One threonine away from the CIACH motif of this cytochrome c sits an asparagine, a small polar residue on a helix with greasy neighbors. In cytochromes c, a motif of this type is where the heme is attached. The target here comes from Flavobacteriales, and the binder is a nanobody, a single antibody domain that grips mainly with three loops, CDR1 to CDR3.

Nothing below was measured in a lab: the complexes are computed models, and each effect was called from a structure prediction model's own score for the interface.

Target: MKFISIAFFLISCQNSDLSTTKKFIPNMYEESEMALFMRCIYEENSKMKKGIITGTPPNRFPSYFLNIFNSKLTNDKPYSENLITYSKVYIDNVRTLFDTVSPISLKTRYNNSINTCIACHTSECAGPIPSIKKLLIK
Starting nanobody: QVQLQESGGGLVQPGGSLRLSCAASGDVSSISFLGWYRQSPGKQRELVATILLEPPGLHVYSVKGRFTISRENAKNAWYLQMNSLKPEDTGVYYCHALLWDGTDSWGQGTQVTVSS

Predicted complex (target, then binder):
Amino acid sequence: MKFISIAFFLISCQNSDLSTTKKFIPNMYEESEMALFMRCIYEENSKMKKGIITGTPPNRFPSYFLNIFNSKLTNDKPYSENLITYSKVYIDNVRTLFDTVSPISLKTRYNNSINTCIACHTSECAGPIPSIKKLLIK
Amino acid sequence: QVQLQESGGGLVQPGGSLRLSCAASGDVSSISFLGWYRQSPGKQRELVATILLEPPGLHVYSVKGRFTISRENAKNAWYLQMNSLKPEDTGVYYCHALLWDGTDSWGQGTQVTVSS
């Protein structure tokens, strides 16, 4: 069995579907759906940050962000109240990035969405917080 | 830097009400989120309510409809109003502030005991 090329699919978050490779994968450490999703939104937020700084802001809500409500956690654990609440806050904040009549700067609205990530991770999984802080626009 | 101090905990009968206060000092204008969390005996800390303090306005997110978070701007104080209290609400209640730069602070906690 040759699975060498499968590992590269984890890098292509925008167009990847992990399920498209139904071949038997050796019993190696696999990330949960939520962990893959979190890496995908990290990469997308990094692109949004760069676009905002350089004057090419995002123009379309990334609909796959709604997978925050249905991505499976490690061992298929149920969502905590913290995760449910902050997922709603996050989606609300991301939607404001595409409001063309907002009186609030795009930088402020973007940073609110990133701070939502930090707020949730404070109670859930604090390890990523140093990396998430790098997404803030100074 | 922000320092937080909770107060207002105590013993209360089931069905009663309690108002917790969180007094903030330091760089208070930099607070992005302020939240109330609780830790019940033998359980992990859980979110009770949070408020986003940045424009376009105050966005309140409460986990339980019996609990309301609010702010008094003139005093740099935030409140958690807890109504219709139940024994399962017993625990240590913590105030948490997240600043715009991503740094955070916790208060020391205040004990709430709901017992008949």
């Amino acid at each position: 069995m040759k699975f060498i090329s499968i590992a590269f699919f984890l890098i292509s978050c925008q167009n990847s579907d992990l399920s498209t490779t139904k071949k038997f994968i050796p019993n190696m450490y696999e990330e949960s759906e939520m962990a893959l999703f979190m890496r995908c939104i990290y990469e997308e937020n990094s692109k949004m940050k760069k676009g905002i700084i350089t004057g090419t802001p995002p123009n379309r809500f990334p609909s796959y962000f709604l997978n925050i409500f249905n991505s499976k956690l490690t061992n298929d654990k149920p969502y905590s109240e913290n995760l449910i609440t902050y997922s709603k806050v996050y989606i609300d904040n991301v939607r404001t990035l595409f409001d063309t009549v907002s009186p609030i700067s795009l930088k402020t609205r973007y940073n609110n969405s990133i701070n939502t990530c930090i707020a949730c991770h404070t109670s859930e999984c604090a390890g990523p917080i140093p990396s998430i802080k790098k997404l803030l626009i100074k | 830097q922000v320092q937080l101090q909770e107060s207002g905990g105590g013993l209360v009968q089931p069905g009663g009400s309690l108002r917790l206060s969180c007094a903030a000092s330091g760089d208070v204008s930099s607070i992005s989120f302020l939240g109330w969390y609780r830790q019940s005996p033998g359980k992990q800390r859980e979110l009770v309510a949070t408020i986003l303090l940045e424009p376009p306005g105050l966005h309140v997110y409460s986990v339980k409809g019996r609990f309301t978070i609010s702010r008094e701007n003139a005093k740099n104080a935030w409140y958690l109003q807890m109504n219709s209290l139940k024994p399962e609400d017993t625990g240590v209640y913590y105030c948490h502030a997240l600043l715009w730069d991503g740094t955070d602070s916790w208060g020391q906690g205040t004990q709430v005991t709901v017992s008949s």

Residues are numbered sequentially along each chain as shown. The asparagine is N115 of the target. In the starting model, the binder's L98 and W100, both in CDR3, and F33 in CDR1 all met it. Around it lay the target's N111 and N112, the nonpolar I118 and A119, and, further along, Y86 and V89. The binder's E54 hydrogen-bonded to N112, and its H96 packed against T122.

### Design 1: positions 52 and 98

This design carried L to I at position 52, in CDR2, and L to F at position 98, in CDR3. The modelled interface deteriorated severely, so the starting design remained the best design so far. L98 had been packed against the target's N115, I118 and A119, while L52 only brushed N93 and N112. With both substitutions in place, the model no longer settled on a reliable arrangement, so the new contacts can't be read. The bulkier phenylalanine may not have fitted beside N115, but the two changes were not separated.

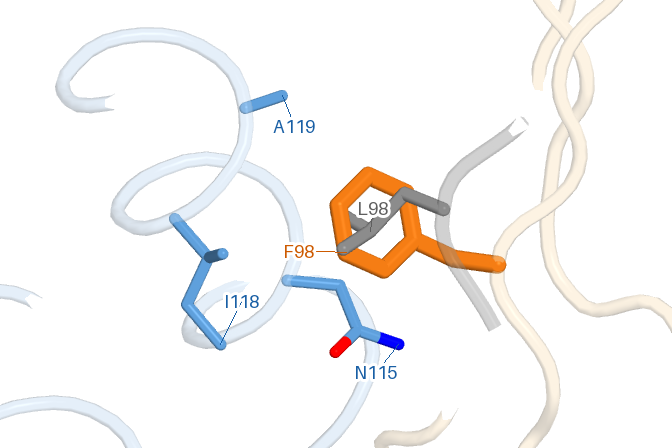
Close-up of L to F at position 98, old side chain in gray and new one in orange, with the target's N115, I118 and A119 in blue. The close-ups each come from a single predicted structure, whose polar contacts are dashed; the text goes by what most predictions agree on, which may be fewer bonds.

### Design 2: position 56

Here the only substitution was P to G at position 56, in CDR2. The modelled interface improved, and this became the best design so far. The proline had packed against the target's I104, in a loop; the glycine, with no side chain, hardly reached it. A contact was lost and the prediction still rose, so the contacts alone don't explain the gain.

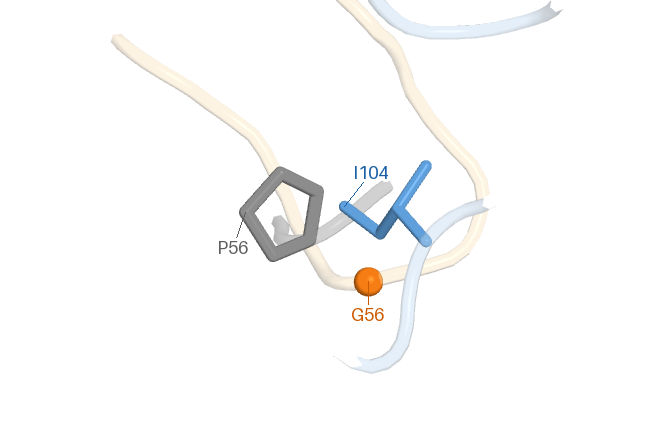
Close-up of P to G at position 56, with the target's I104.

### Design 3: positions 98 and 100

Two CDR3 residues changed together: L to T at position 98 and W to R at position 100. The modelled interface deteriorated badly, and the P56G design stayed in front. L98 had covered N115, I118 and A119. W100 had lain against the target's T108 and N111, with its backbone hydrogen-bonded to N115. Neither replacement could be placed with confidence. Swapping two large nonpolar side chains for a small polar one and a charged one probably cost much of the packing, though the pair can't be split.

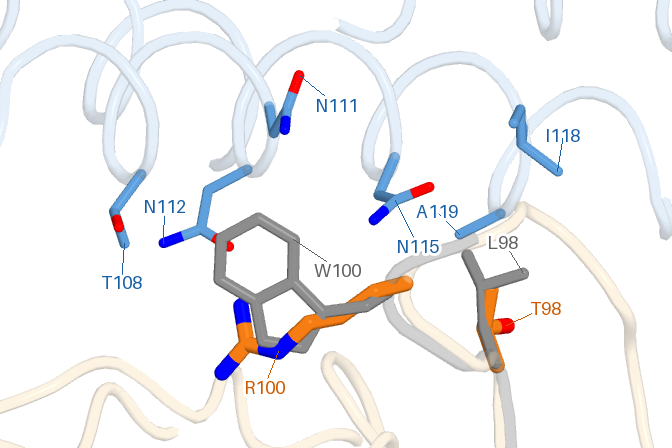
Close-up of W to R at position 100 and L to T at position 98, laid onto the earlier design's pose, with the target's T108, N111, N112, N115, I118 and A119.

### Design 4: positions 32 and 58

This design combined S to N at position 32, in CDR1, with L to D at position 58, in CDR2. The modelled interface improved by a wide margin, and both substitutions were carried forward. S32 had hydrogen-bonded to the target's N112; N32 did so to both N112 and N115. Position 58 had no steady contact with the target before or after. The extra hydrogen bond is a plausible source of the gain, but L58D was never tested apart from it.

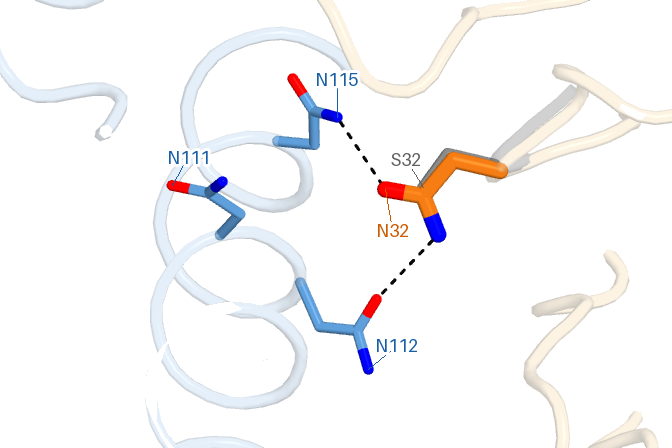
Close-up of S to N at position 32, with the target's N111, N112 and N115.

### Design 5: positions 54 and 98

Next came E to L at position 54, in CDR2, with L to V at position 98. The modelled interface improved again, giving a new best design so far. E54 had packed against I104 and hydrogen-bonded to N112; L54 kept only packing, against N112. V98 held the same three neighbors as the leucine before it: N115, I118 and A119. Elsewhere, the binder's F33 gained A119 and its L52 gained V89, while T50 let go of Y86. The added nonpolar contacts may have helped, but which substitution mattered is unknown.

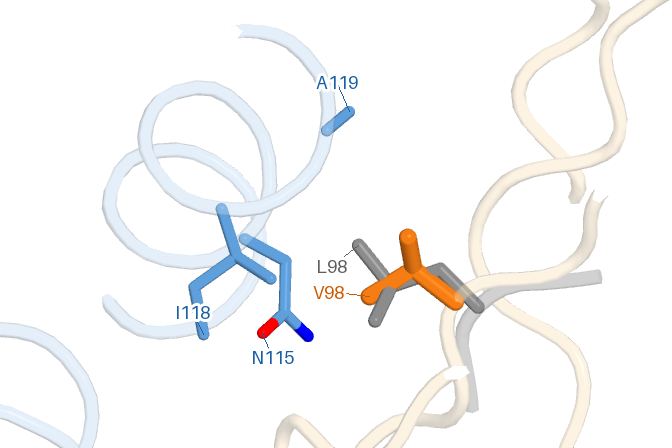
Close-up of L to V at position 98, with the target's N115, I118 and A119.

### Design 6: position 96

A single CDR3 substitution, H to T at position 96, was tried on its own. It made the modelled interface deteriorate drastically, and the histidine was kept. H96 had packed against the target's T122, just past the CIACH motif. With threonine there, the predicted arrangement became unreliable. The smaller side chain probably could not fill the histidine's place.

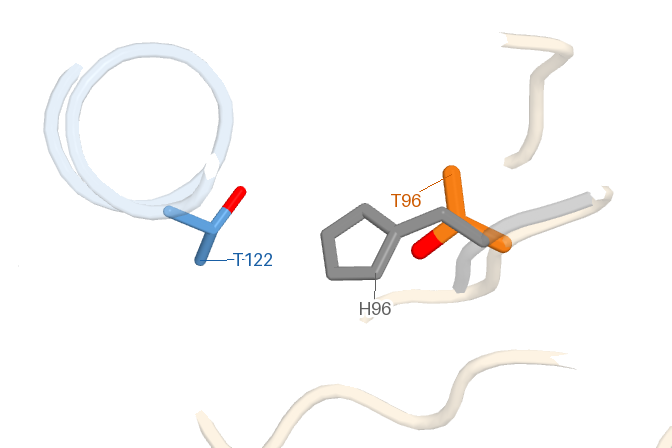
Close-up of H to T at position 96, laid onto the earlier design's pose, with the target's T122.

### Design 7: position 54

The leucine at position 54 was exchanged for an aromatic residue, L to Y. The modelled interface was essentially unchanged, so the best design so far kept its leucine. Y54 still packed against N112 and also reached I104. Meanwhile F33 lost Y86 and A119, and L52 moved from V89 to N112. The contacts gained and lost may simply have balanced out.

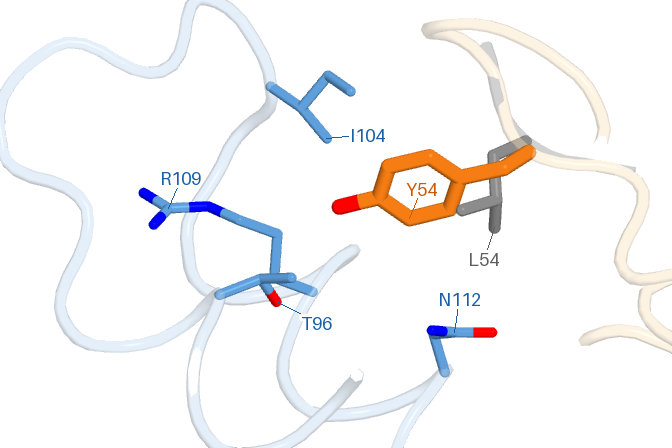
Close-up of L to Y at position 54, with the target's T96, I104, R109 and N112.

### Design 8: positions 32 and 55

This design put N to S at position 32 together with P to E at position 55, in CDR2. The modelled interface deteriorated sharply, and neither substitution was kept. N32 had bonded to both N112 and N115; S32 kept only N112. P55 had packed against the target's T108, whereas E55 merely grazed I104. Framework residues R45 and L47 also lost their backbone hydrogen bonds to N82. Losing the N115 bond fits the drop, but the proline's loss could equally be to blame.

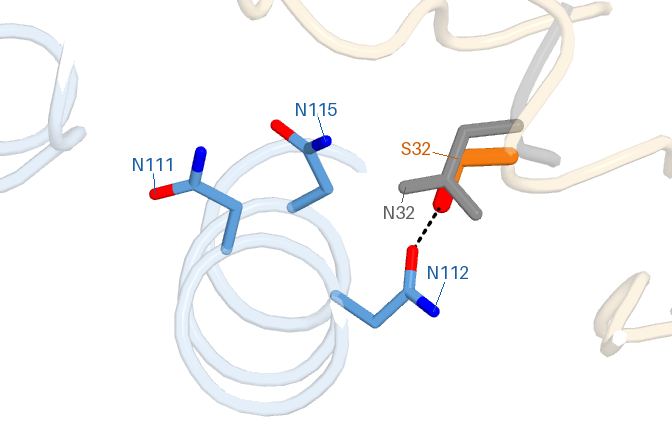
Close-up of N to S at position 32, with the target's N111, N112 and N115.

### Design 9: position 32

Position 32 changed again, this time alone: N to Y. The modelled interface deteriorated heavily, and N32 stayed. The asparagine's hydrogen bonds to N112 and N115 had no dependable counterpart, because the model lost confidence in how the two proteins met. Tyrosine can hydrogen-bond too, so its much larger size is the likelier problem.

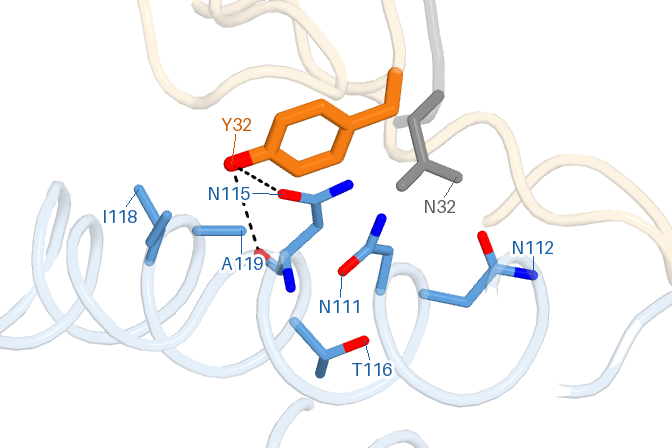
Close-up of N to Y at position 32, with the target's N111, N112, N115, T116, I118 and A119.

### Design 10: position 102

The lone substitution here was G to E at position 102, in CDR3. The modelled interface deteriorated greatly, leaving the best design so far as it was. G102 had sat lightly near the target's N115, I118, K133 and L136. A glutamate might have been expected to attract the positively charged K133, yet no trustworthy arrangement emerged. The contacts don't say why.

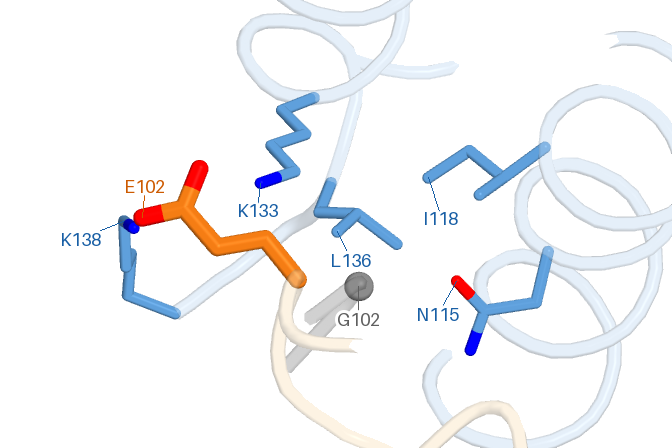
Close-up of G to E at position 102, laid onto the earlier design's pose, with the target's N115, I118, K133, L136 and K138.

### Design 11: position 55

With P to V at position 55, the proline of CDR2 was tested by itself. The modelled interface deteriorated, though less than in the designs just before, and P55 was retained. The proline had packed against T108; the valine made no steady contact with the target, and F33 lost its hold on Y86. Both residues are nonpolar, so greasiness alone evidently did not secure this contact.

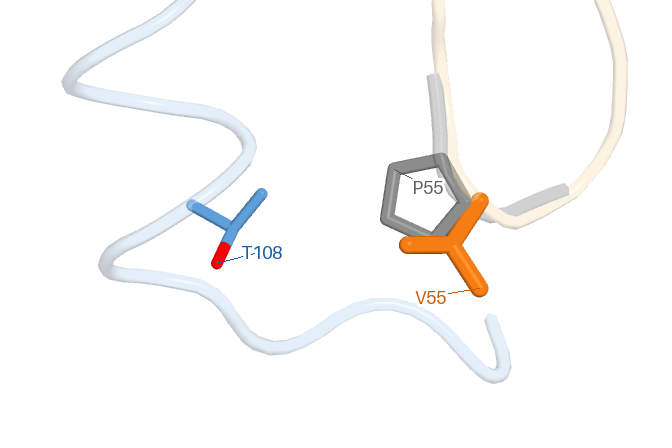
Close-up of P to V at position 55, with the target's T108.

### Design 12: positions 52 and 99

L to V at position 52 was paired with L to K at position 99, in CDR3. The modelled interface deteriorated severely, and both leucines were kept. L52 had packed against V89, and L99 had hydrogen-bonded to N115 through its backbone. Neither contact could be traced reliably afterwards. Lysine brings a charge where a nonpolar side chain had been, which may have disturbed the loop, but valine's share is unknown.

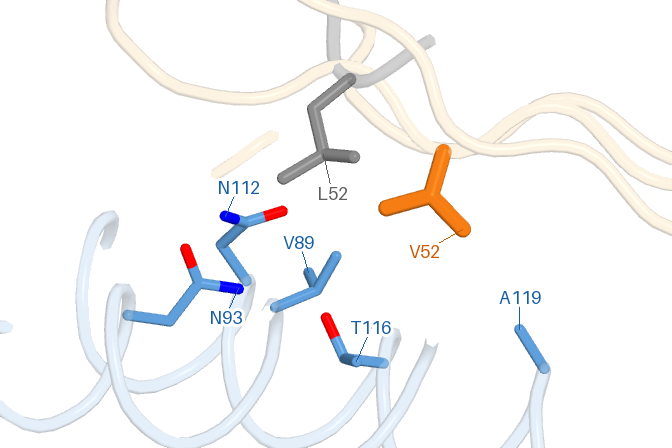
Close-up of L to V at position 52, with the target's V89, N93, N112, T116 and A119.

### Design 13: positions 33 and 54

Two aromatic residues went in together: F to Y at position 33, in CDR1, and L to F at position 54. The modelled interface held about level, so the best design so far did not change. Y33 kept V89, N115 and T116 and added hydrogen bonds to N93, N112 and T116, but lost its packing on Y86 and A119. F54 kept N112 and added I104 and R109. The new polar contacts perhaps only offset the lost nonpolar ones.

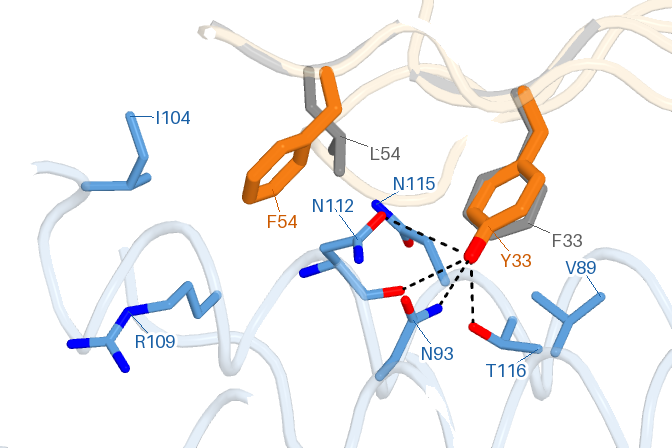
Close-up of F to Y at position 33 and L to F at position 54, with the target's V89, N93, I104, R109, N112, N115 and T116.

### Design 14: positions 96 and 98

This one joined H to Q at position 96 with V to L at position 98. The modelled interface deteriorated strongly, and H96 and V98 remained. Q96 scarcely met T122, where the histidine had packed. L98 touched the same N115, I118 and A119 as the valine. The weakened contact at T122 is the more visible loss, although the leucine may have contributed.

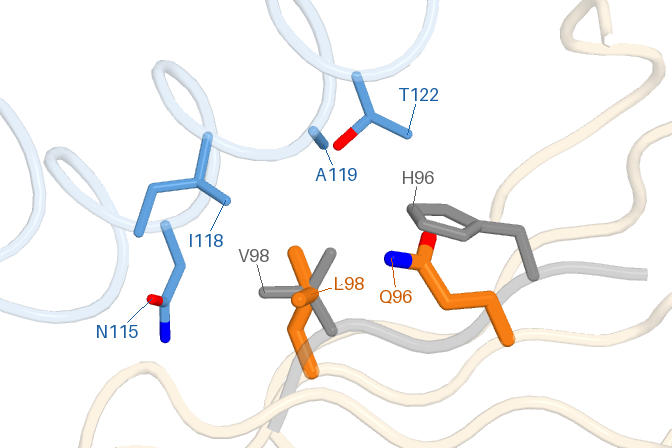
Close-up of V to L at position 98 and H to Q at position 96, with the target's N115, I118, A119 and T122.

### Design 15: positions 52 and 102

Here L to N at position 52 came with G to H at position 102. The modelled interface deteriorated, and neither substitution was adopted. N52 gained hydrogen bonds to N93 and N112 but gave up V89, and H102 packed against K133 and L136. At the same time, F33 lost Y86, and R45 and L47 lost their backbone bonds to N82. New local contacts may not have made up for those losses.

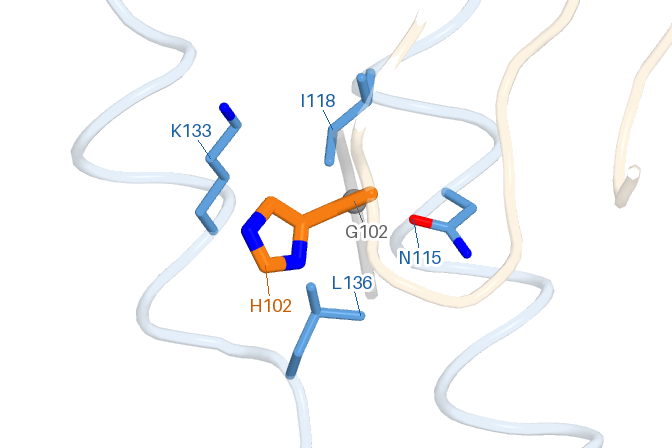
Close-up of G to H at position 102, with the target's N115, I118, K133 and L136.

### The final design

The best design overall was the one from design 5. It carries S32N, E54L, P56G, L58D and L98V, and its modelled interface is far better than the starting one, with a confident predicted arrangement.

Final nanobody: QVQLQESGGGLVQPGGSLRLSCAASGDVSSINFLGWYRQSPGKQRELVATILLLPGGDHVYSVKGRFTISRENAKNAWYLQMNSLKPEDTGVYYCHAVLWDGTDSWGQGTQVTVSS

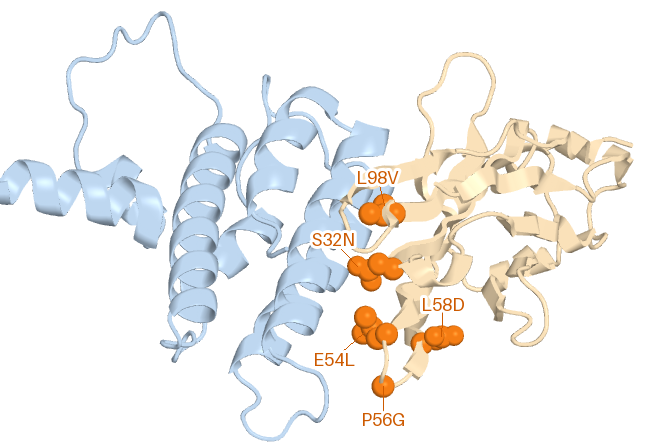
The whole final complex, target in pale blue and binder in pale orange, with the side chains that differ from the start as orange spheres.

### What this target wants from a binder

The predictions favor a binder that meets the target's asparagines with a compact polar residue and covers the nonpolar surface beside them. At position 32, asparagine suits N112 and N115; tyrosine alone was far worse, and serine did poorly in company with another change. At position 98, a modest nonpolar side chain fits N115, I118 and A119. Valine is in the best design, while phenylalanine and threonine appeared only in failing pairs, so the preference is tentative.

Histidine at 96 looks important for T122, since threonine alone was heavily penalized. Proline at 55 is favored over valine against T108. Position 54 is forgiving: leucine and tyrosine scored alike, and phenylalanine did no harm alongside F33Y. Glycine is preferred over proline at 56, for reasons the contacts don't show.

The predictions advise against glutamate at 102. Replacing L52, L99 or W100 also looks risky, though each was changed only alongside another residue, so the blame there remains shared.